# Minibinder mutations against an SsgA family regulator

A tyrosine in one of the target's loops, just after an aspartate and a proline, was the landmark of this site. The target was an SsgA family sporulation/cell division regulator from Wilnyevirus, and the starting design was an 82-residue minibinder. All structures and binding changes were computed from predicted interfaces, not measured.

Target sequence: MINLKTVGYANGVPIPTEMIFEGQDPYTIEFVFHHGGDTRWTFSKELLDDLENNDHTGDGDVQFELDEGTHTLSMAICSPEGFLVIEFDPCSVDEFLEEVNYSPEFAHATVEITDDEIYGWLGA

Starting binder: MSRIKDVDVYRDEDGDVVVDVETEDGSYRFYLVRSVDKNGRVYLRAVDEKDGISVKIFKNDDGEIYVSIYEKKNLIYREKIA

Co-folded model of the target and the binder:
Amino acid sequence: MINLKTVGYANGVPIPTEMIFEGQDPYTIEFVFHHGGDTRWTFSKELLDDLENNDHTGDGDVQFELDEGTHTLSMAICSPEGFLVIEFDPCSVDEFLEEVNYSPEFAHATVEITDDEIYGWLGA
Amino acid sequence: MSRIKDVDVYRDEDGDVVVDVETEDGSYRFYLVRSVDKNGRVYLRAVDEKDGISVKIFKNDDGEIYVSIYEKKNLIYREKIA
């Protein structure tokens, strides 16, 4: 498990944030926001990975926007309770991704589903 | 998509791996195929996304098998199936 702490800002208000990767699900990232209670957002790692070649990722309730001119990574979150934009230092998120991408849990795992497993647990 | 009420994973008569998703507003059927991630892991993914819904079946390092469903990249369902 990789857990890095940073601070995001929503309208200038600091929001302590944990960025979490668990190797048991290598396709998923979780952000935990501490703002009077804990709010968790769990999303595909692709939303962060795709920022390498795009300034914007996502088209749903979680979207990211990288602004090179202001050196800001904005996370836009839409929920039934409202719309929130949290701004991060891009370097903090890059550091998190680098630590995940070079971790043994991500970089070197060679586990695969086999035909025997598909036949066995699906009742073929 | 509306709230997921049930997810069923099975193999049909043609041998295809199928995930049926029942929601409050309707049902979806996904056919899964083998895919390989950036690290050489073989997993199963839905051939076609429907309304931004994607489905994965994967095995983790502990040998547990999961089905995961995302709506526009947000994880909305995950279940250990083996």

That tyrosine, Y27, met binder residues D37, Y43, K56, F58 and Y70. The binder also paired with the target backbone at T42 and S44, near acidic E46 and D59, and covered a target helix bearing I118, Y119, W121 and L122. Each trial modified the baseline, meaning the best design so far, and was compared with it.

## Trial 1: R34I

Following R34I, the target was predicted to be bound better than by the starting design. On binder strand 3, arginine's salt bridge with target D115 gave way to isoleucine packing against target I118, suggesting that a nonpolar side chain suited this helix face. R34I was carried forward.

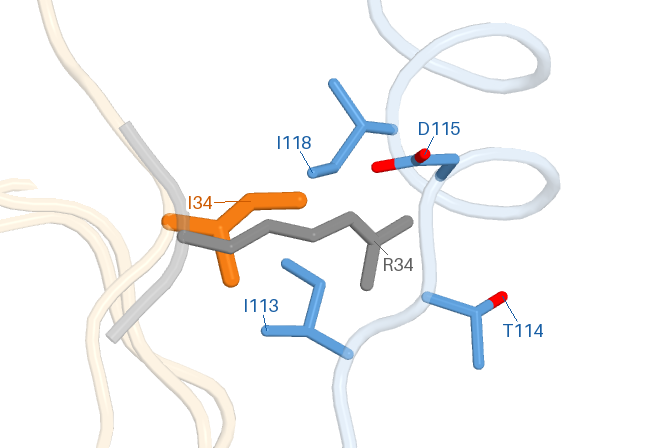
R34I beside target D115 and I118, with the old side chain gray, the new one orange and target residues blue. The close-ups each come from a single predicted structure, whose polar contacts are dashed; only those that persist from model to model count as bonds in the text.

## Trial 2: N60Y/R78K

N60Y/R78K made the binder's predicted binding far worse. N60, on strand 5, had hydrogen-bonded to the backbone of target Q24, and R78, on strand 7, had formed a salt bridge with target D25. The mutant could not be placed reliably, leaving its contacts unknown, and was discarded.

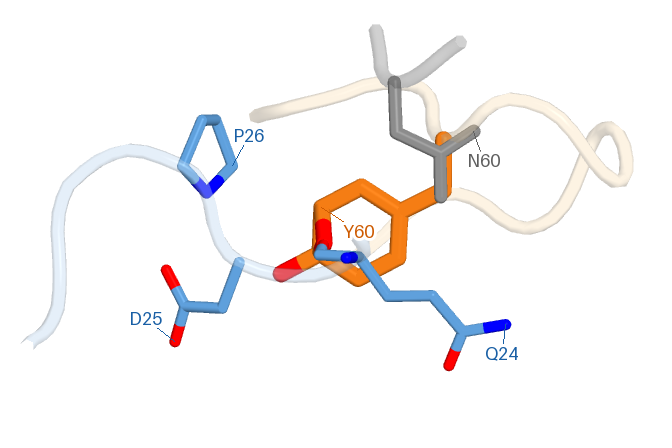
N60Y with target Q24, D25 and P26.

## Trial 3: K72E

The predicted affinity with K72E trailed the baseline's by a wide margin. This binder loop residue still lay against target G60, but now brought a negative charge close to target D59. Repulsion was the likely cause, and lysine stayed.

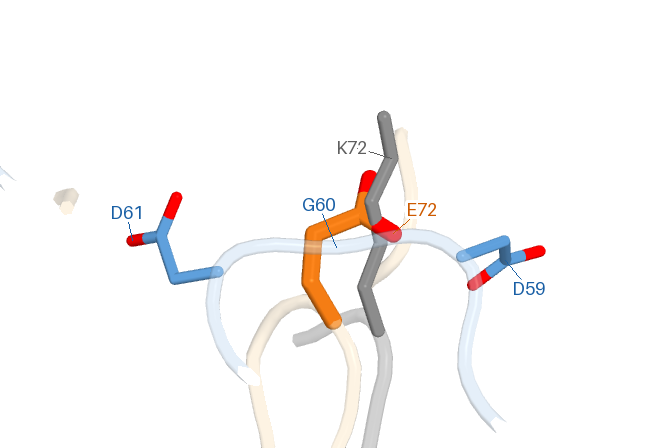
K72E near target D59, G60 and D61.

## Trial 4: Y43V/K73E

After Y43V/K73E, the target was expected to be bound less well. On binder strand 4, valine preserved the contact with target Y27. Loop residue 73 kept its backbone hydrogen bond to target S44, but lost its salt bridge to target E46 and put a like charge near D59. The charge reversal was the plausible culprit, though it was not tested alone. Neither mutation was kept.

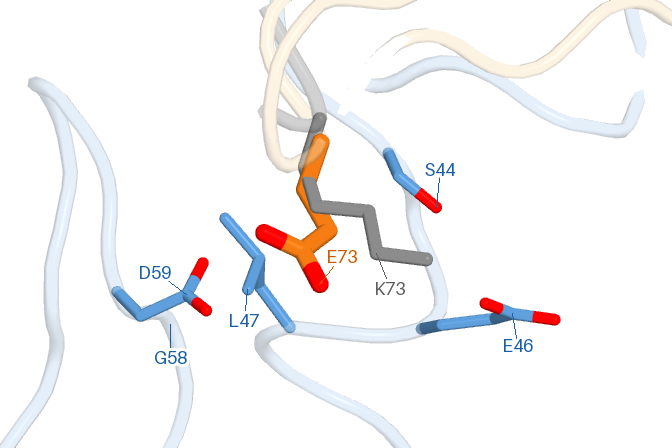
K73E among target S44, E46, L47 and D59.

## Trial 5: I65M/R78S

I65M/R78S greatly weakened modelled binding and was dropped. Methionine on binder strand 6 maintained packing against target W121 and also reached I113, while serine gave up R78's packing and salt bridge with target D25. That loss may have outweighed any benefit from methionine.

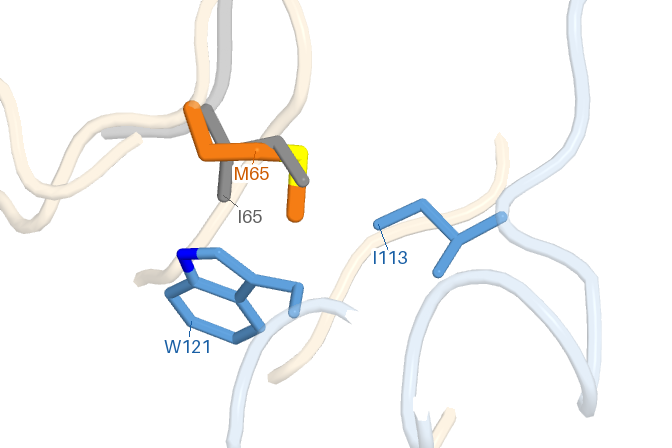
I65M beside target I113 and W121.

## Trial 6: L32M/S68I

The computed affinity with L32M/S68I exceeded the baseline's. On binder strand 6, serine had only grazed target D25, whereas isoleucine rested against both D25 and Y27. On strand 3, methionine brushed target Y119 where leucine had made no consistent contact. Binder D61 also gained a hydrogen bond to target H108. Fuller packing may have helped, but neither mutation could be credited separately. Both entered the baseline.

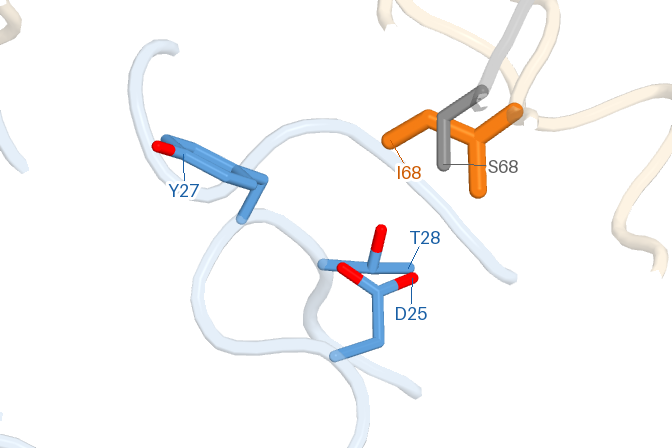
S68I with target D25, Y27 and T28.

## Trial 7: F58Y/K80Q

Following F58Y/K80Q, the target was predicted to be held far more weakly. Tyrosine on binder strand 5 retained phenylalanine's packing against target D25, P26 and Y27 and added a hydrogen bond to the Q24 backbone, as did binder R78. However, binder N60 lost its own bond to that backbone, perhaps displaced. Position 80, on strand 7, made no lasting contact in either form. The pair was rejected.

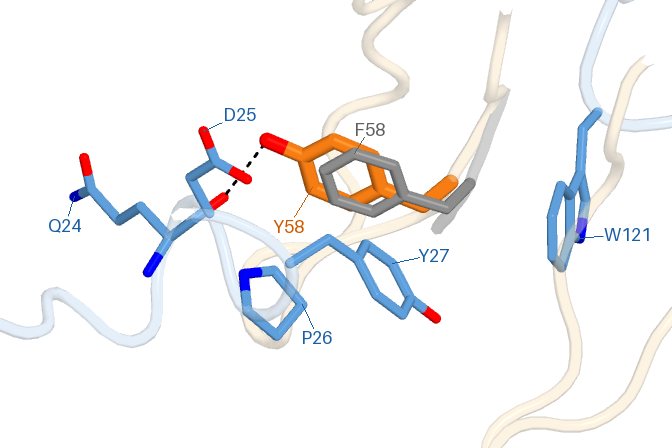
F58Y beside target Q24, D25, P26 and Y27.

## Trial 8: K56R/F58Y

K56R/F58Y left the design binding far worse in the model and was not adopted. On strand 5, position 56 exchanged packing against target Y27 for a salt bridge with target E46. Binder Y58 again bonded to the target Q24 backbone as N60 let go, and binder I68 lost contact with target D25. The new salt bridge apparently did not compensate.

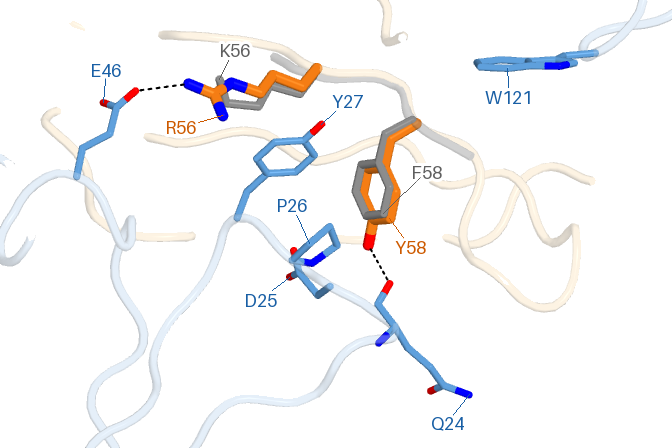
F58Y and K56R with target Q24, Y27 and E46.

## Trial 9: M1S

The expected affinity with M1S roughly equalled the baseline's. The binder's terminal methionine had only skimmed target W41, and serine made no stable contact, so little seemed to be at stake. Methionine remained.

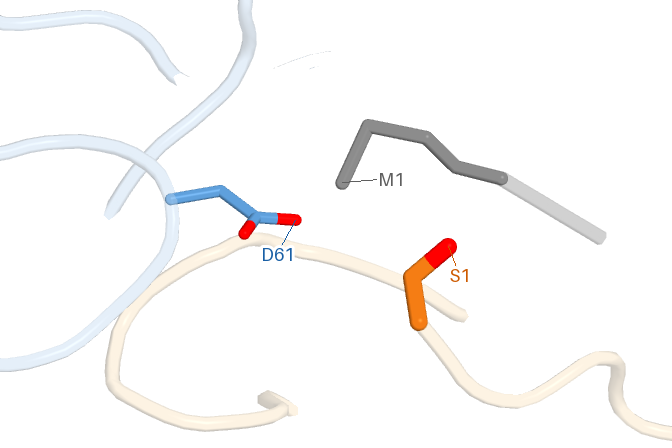
M1S and target D61, with the old binder laid onto the new pose.

## Trial 10: F58Y/Y70F

After F58Y/Y70F, predicted binding fell far below the baseline, which stood. Removing the hydroxyl of Y70, on binder strand 6, eliminated hydrogen bonds to target T28 and the Y27 backbone, although the ring still packed there against T28 and S44. Binder Y58 once more replaced N60 as the partner of target Q24. This recurrence cast suspicion on F58Y without isolating it.

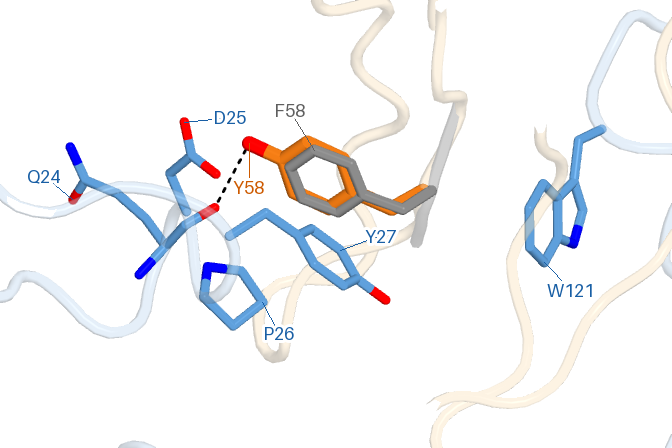
F58Y with target Q24 through Y27 and W121.

## Trial 11: I34M/D61E

I34M/D61E made little difference to computed binding and was not retained. Methionine loosened position 34's packing against target D115 and I118 to glancing contacts with I113 and D115. Binder loop residue 61 traded its hydrogen bond to target H108 for packing against A109 and V111. Gains and losses may have balanced.

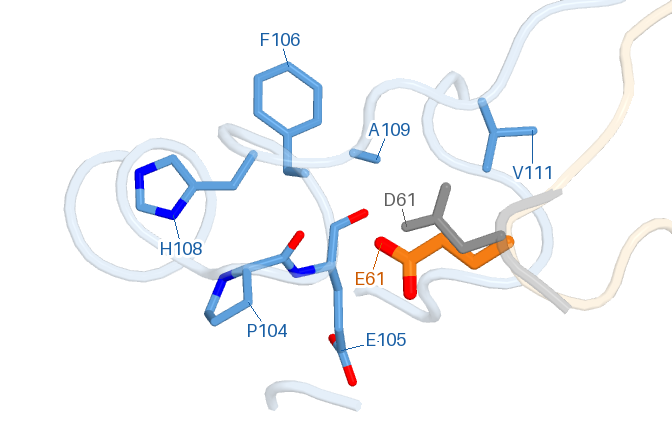
D61E near target H108, A109 and V111.

## Trial 12: K56I/N74V

The modelled affinity with K56I/N74V surpassed the baseline's. On binder strand 7, asparagine had contacted target V62, and valine reached W41 as well. Position 56 ceased to touch target Y27, and binder I68 lost its packing against target D25 and Y27. A nonpolar, strand-favoring valine plausibly suited its hydrophobic neighbors, but the two effects were not separated. Both mutations were carried forward.

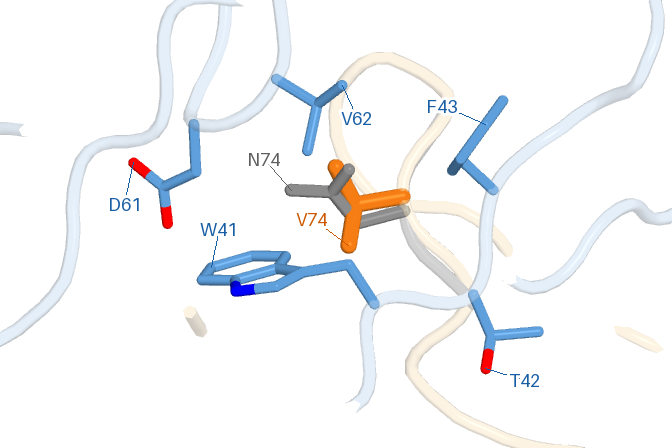
N74V beside target W41, T42 and V62.

## Trial 13: K72D/V74N

Following K72D/V74N, the target was expected to be bound worse. Aspartate in the binder loop kept contact with target G60 but not D59, and restoring asparagine removed the packing against target W41. Either the acidic charge or the lost packing could have been responsible. The baseline was unchanged.

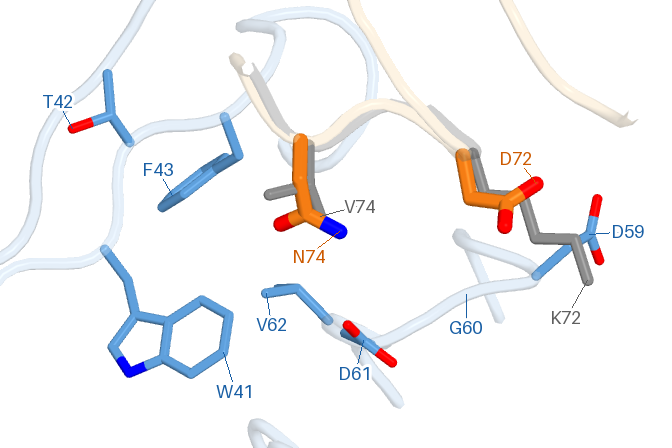
V74N and K72D with target W41, D59, G60 and V62.

## Trial 14: Y66L/K73P

Y66L/K73P sharply reduced predicted binding and was set aside. Proline preserved the backbone hydrogen bond to target S44 but could not replace lysine's salt bridge to target E46, and it may have strained the binder loop. Leucine on strand 6 lost a marginal contact with target Q24. Farther away, binder R11 lost its hydrogen bond to target Y119.

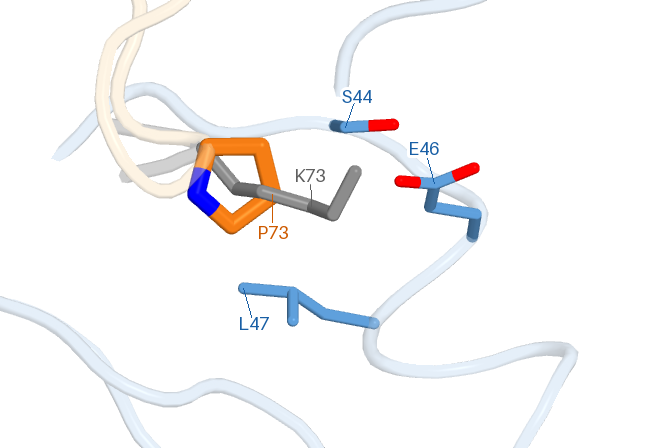
K73P beside target S44, E46 and L47.

## Trial 15: Y43F

The computed affinity with Y43F about matched the baseline's. Either ring on binder strand 4 lay against target Y27, suggesting that the hydroxyl was dispensable. Tyrosine stayed.

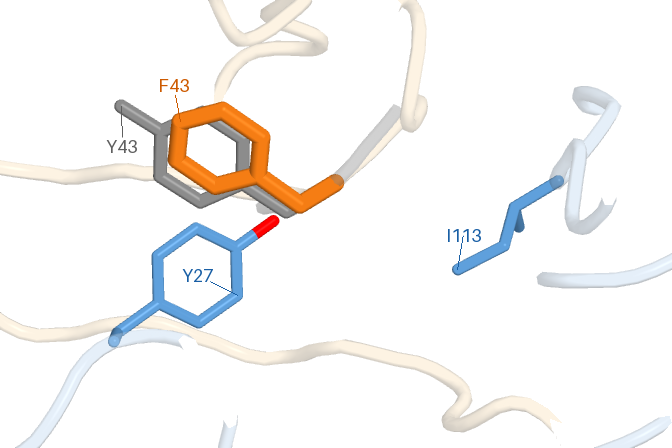
Y43F with target Y27 and I113.

## Trial 16: L44M

After L44M, the target was predicted to be bound about as well as before. Methionine on binder strand 4 kept leucine's contact with target I118 and added Y119, while binder R11 lost its hydrogen bond to the Y119 backbone. These changes may have cancelled, and leucine was retained.

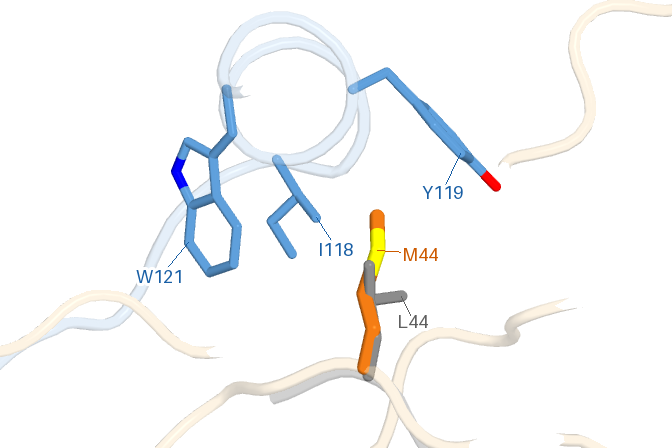
L44M near target I118, Y119 and W121.

## Trial 17: D62Y

D62Y left modelled binding essentially unchanged and was not kept. Tyrosine in this binder loop packed against target Q24, which aspartate had scarcely reached. Binder R11 again lost its bond to target Y119, possibly offsetting the added contact.

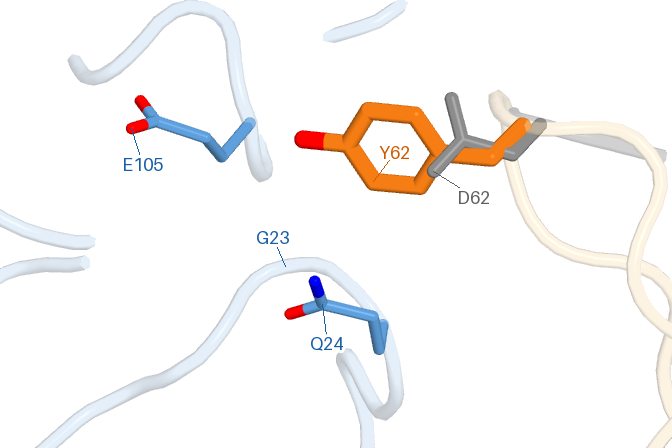
D62Y with target G23, Q24 and E105.

## The design carrying L32M/R34I/K56I/S68I/N74V

The best design came from trial 12. It had a confidently modelled interface and was predicted to bind far better than the start.

Final binder: MSRIKDVDVYRDEDGDVVVDVETEDGSYRFYMVISVDKNGRVYLRAVDEKDGISVIIFKNDDGEIYVIIYEKKVLIYREKIA

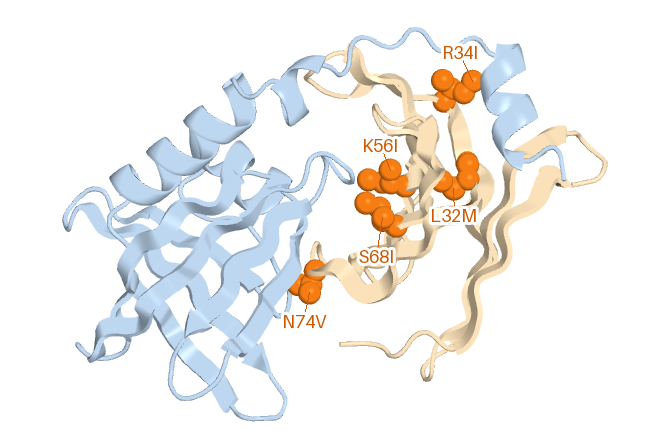
The whole final complex, with the target pale blue, the binder pale orange and side chains that differ from the start as orange spheres.

## What this target wants from a binder

The predictions favored positive charges facing the target's acidic residues: binder K72 near D59, K73 paired with E46, and R78 paired with D25. Every variant with an acid at binder position 72 or 73 fared worse, although only K72E was tested alone.

Around the target's Y27 loop, they favored binder F58 for packing and N60 and Y70 for hydrogen bonds. Replacing any of these, or R78, accompanied large predicted losses, always in double mutants. Tyrosine at 58 was the most consistent warning. Binder position 43 accepted either tyrosine or phenylalanine.

Nonpolar side chains suited the target helix in the models, with binder I34 and L44 against I118, I65 against W121, and the untested V9 and V17 against L122. Methionine was tolerated at 34 and 44. Binder V74, against target W41 and V62, was favored together with I56, as was I68 with M32, though only V74 of those four kept a steady target contact in the final model. Overall, the predictions favored adding hydrophobic packing while avoiding disruption of the polar contacts to target Q24, D25, T28 and E46.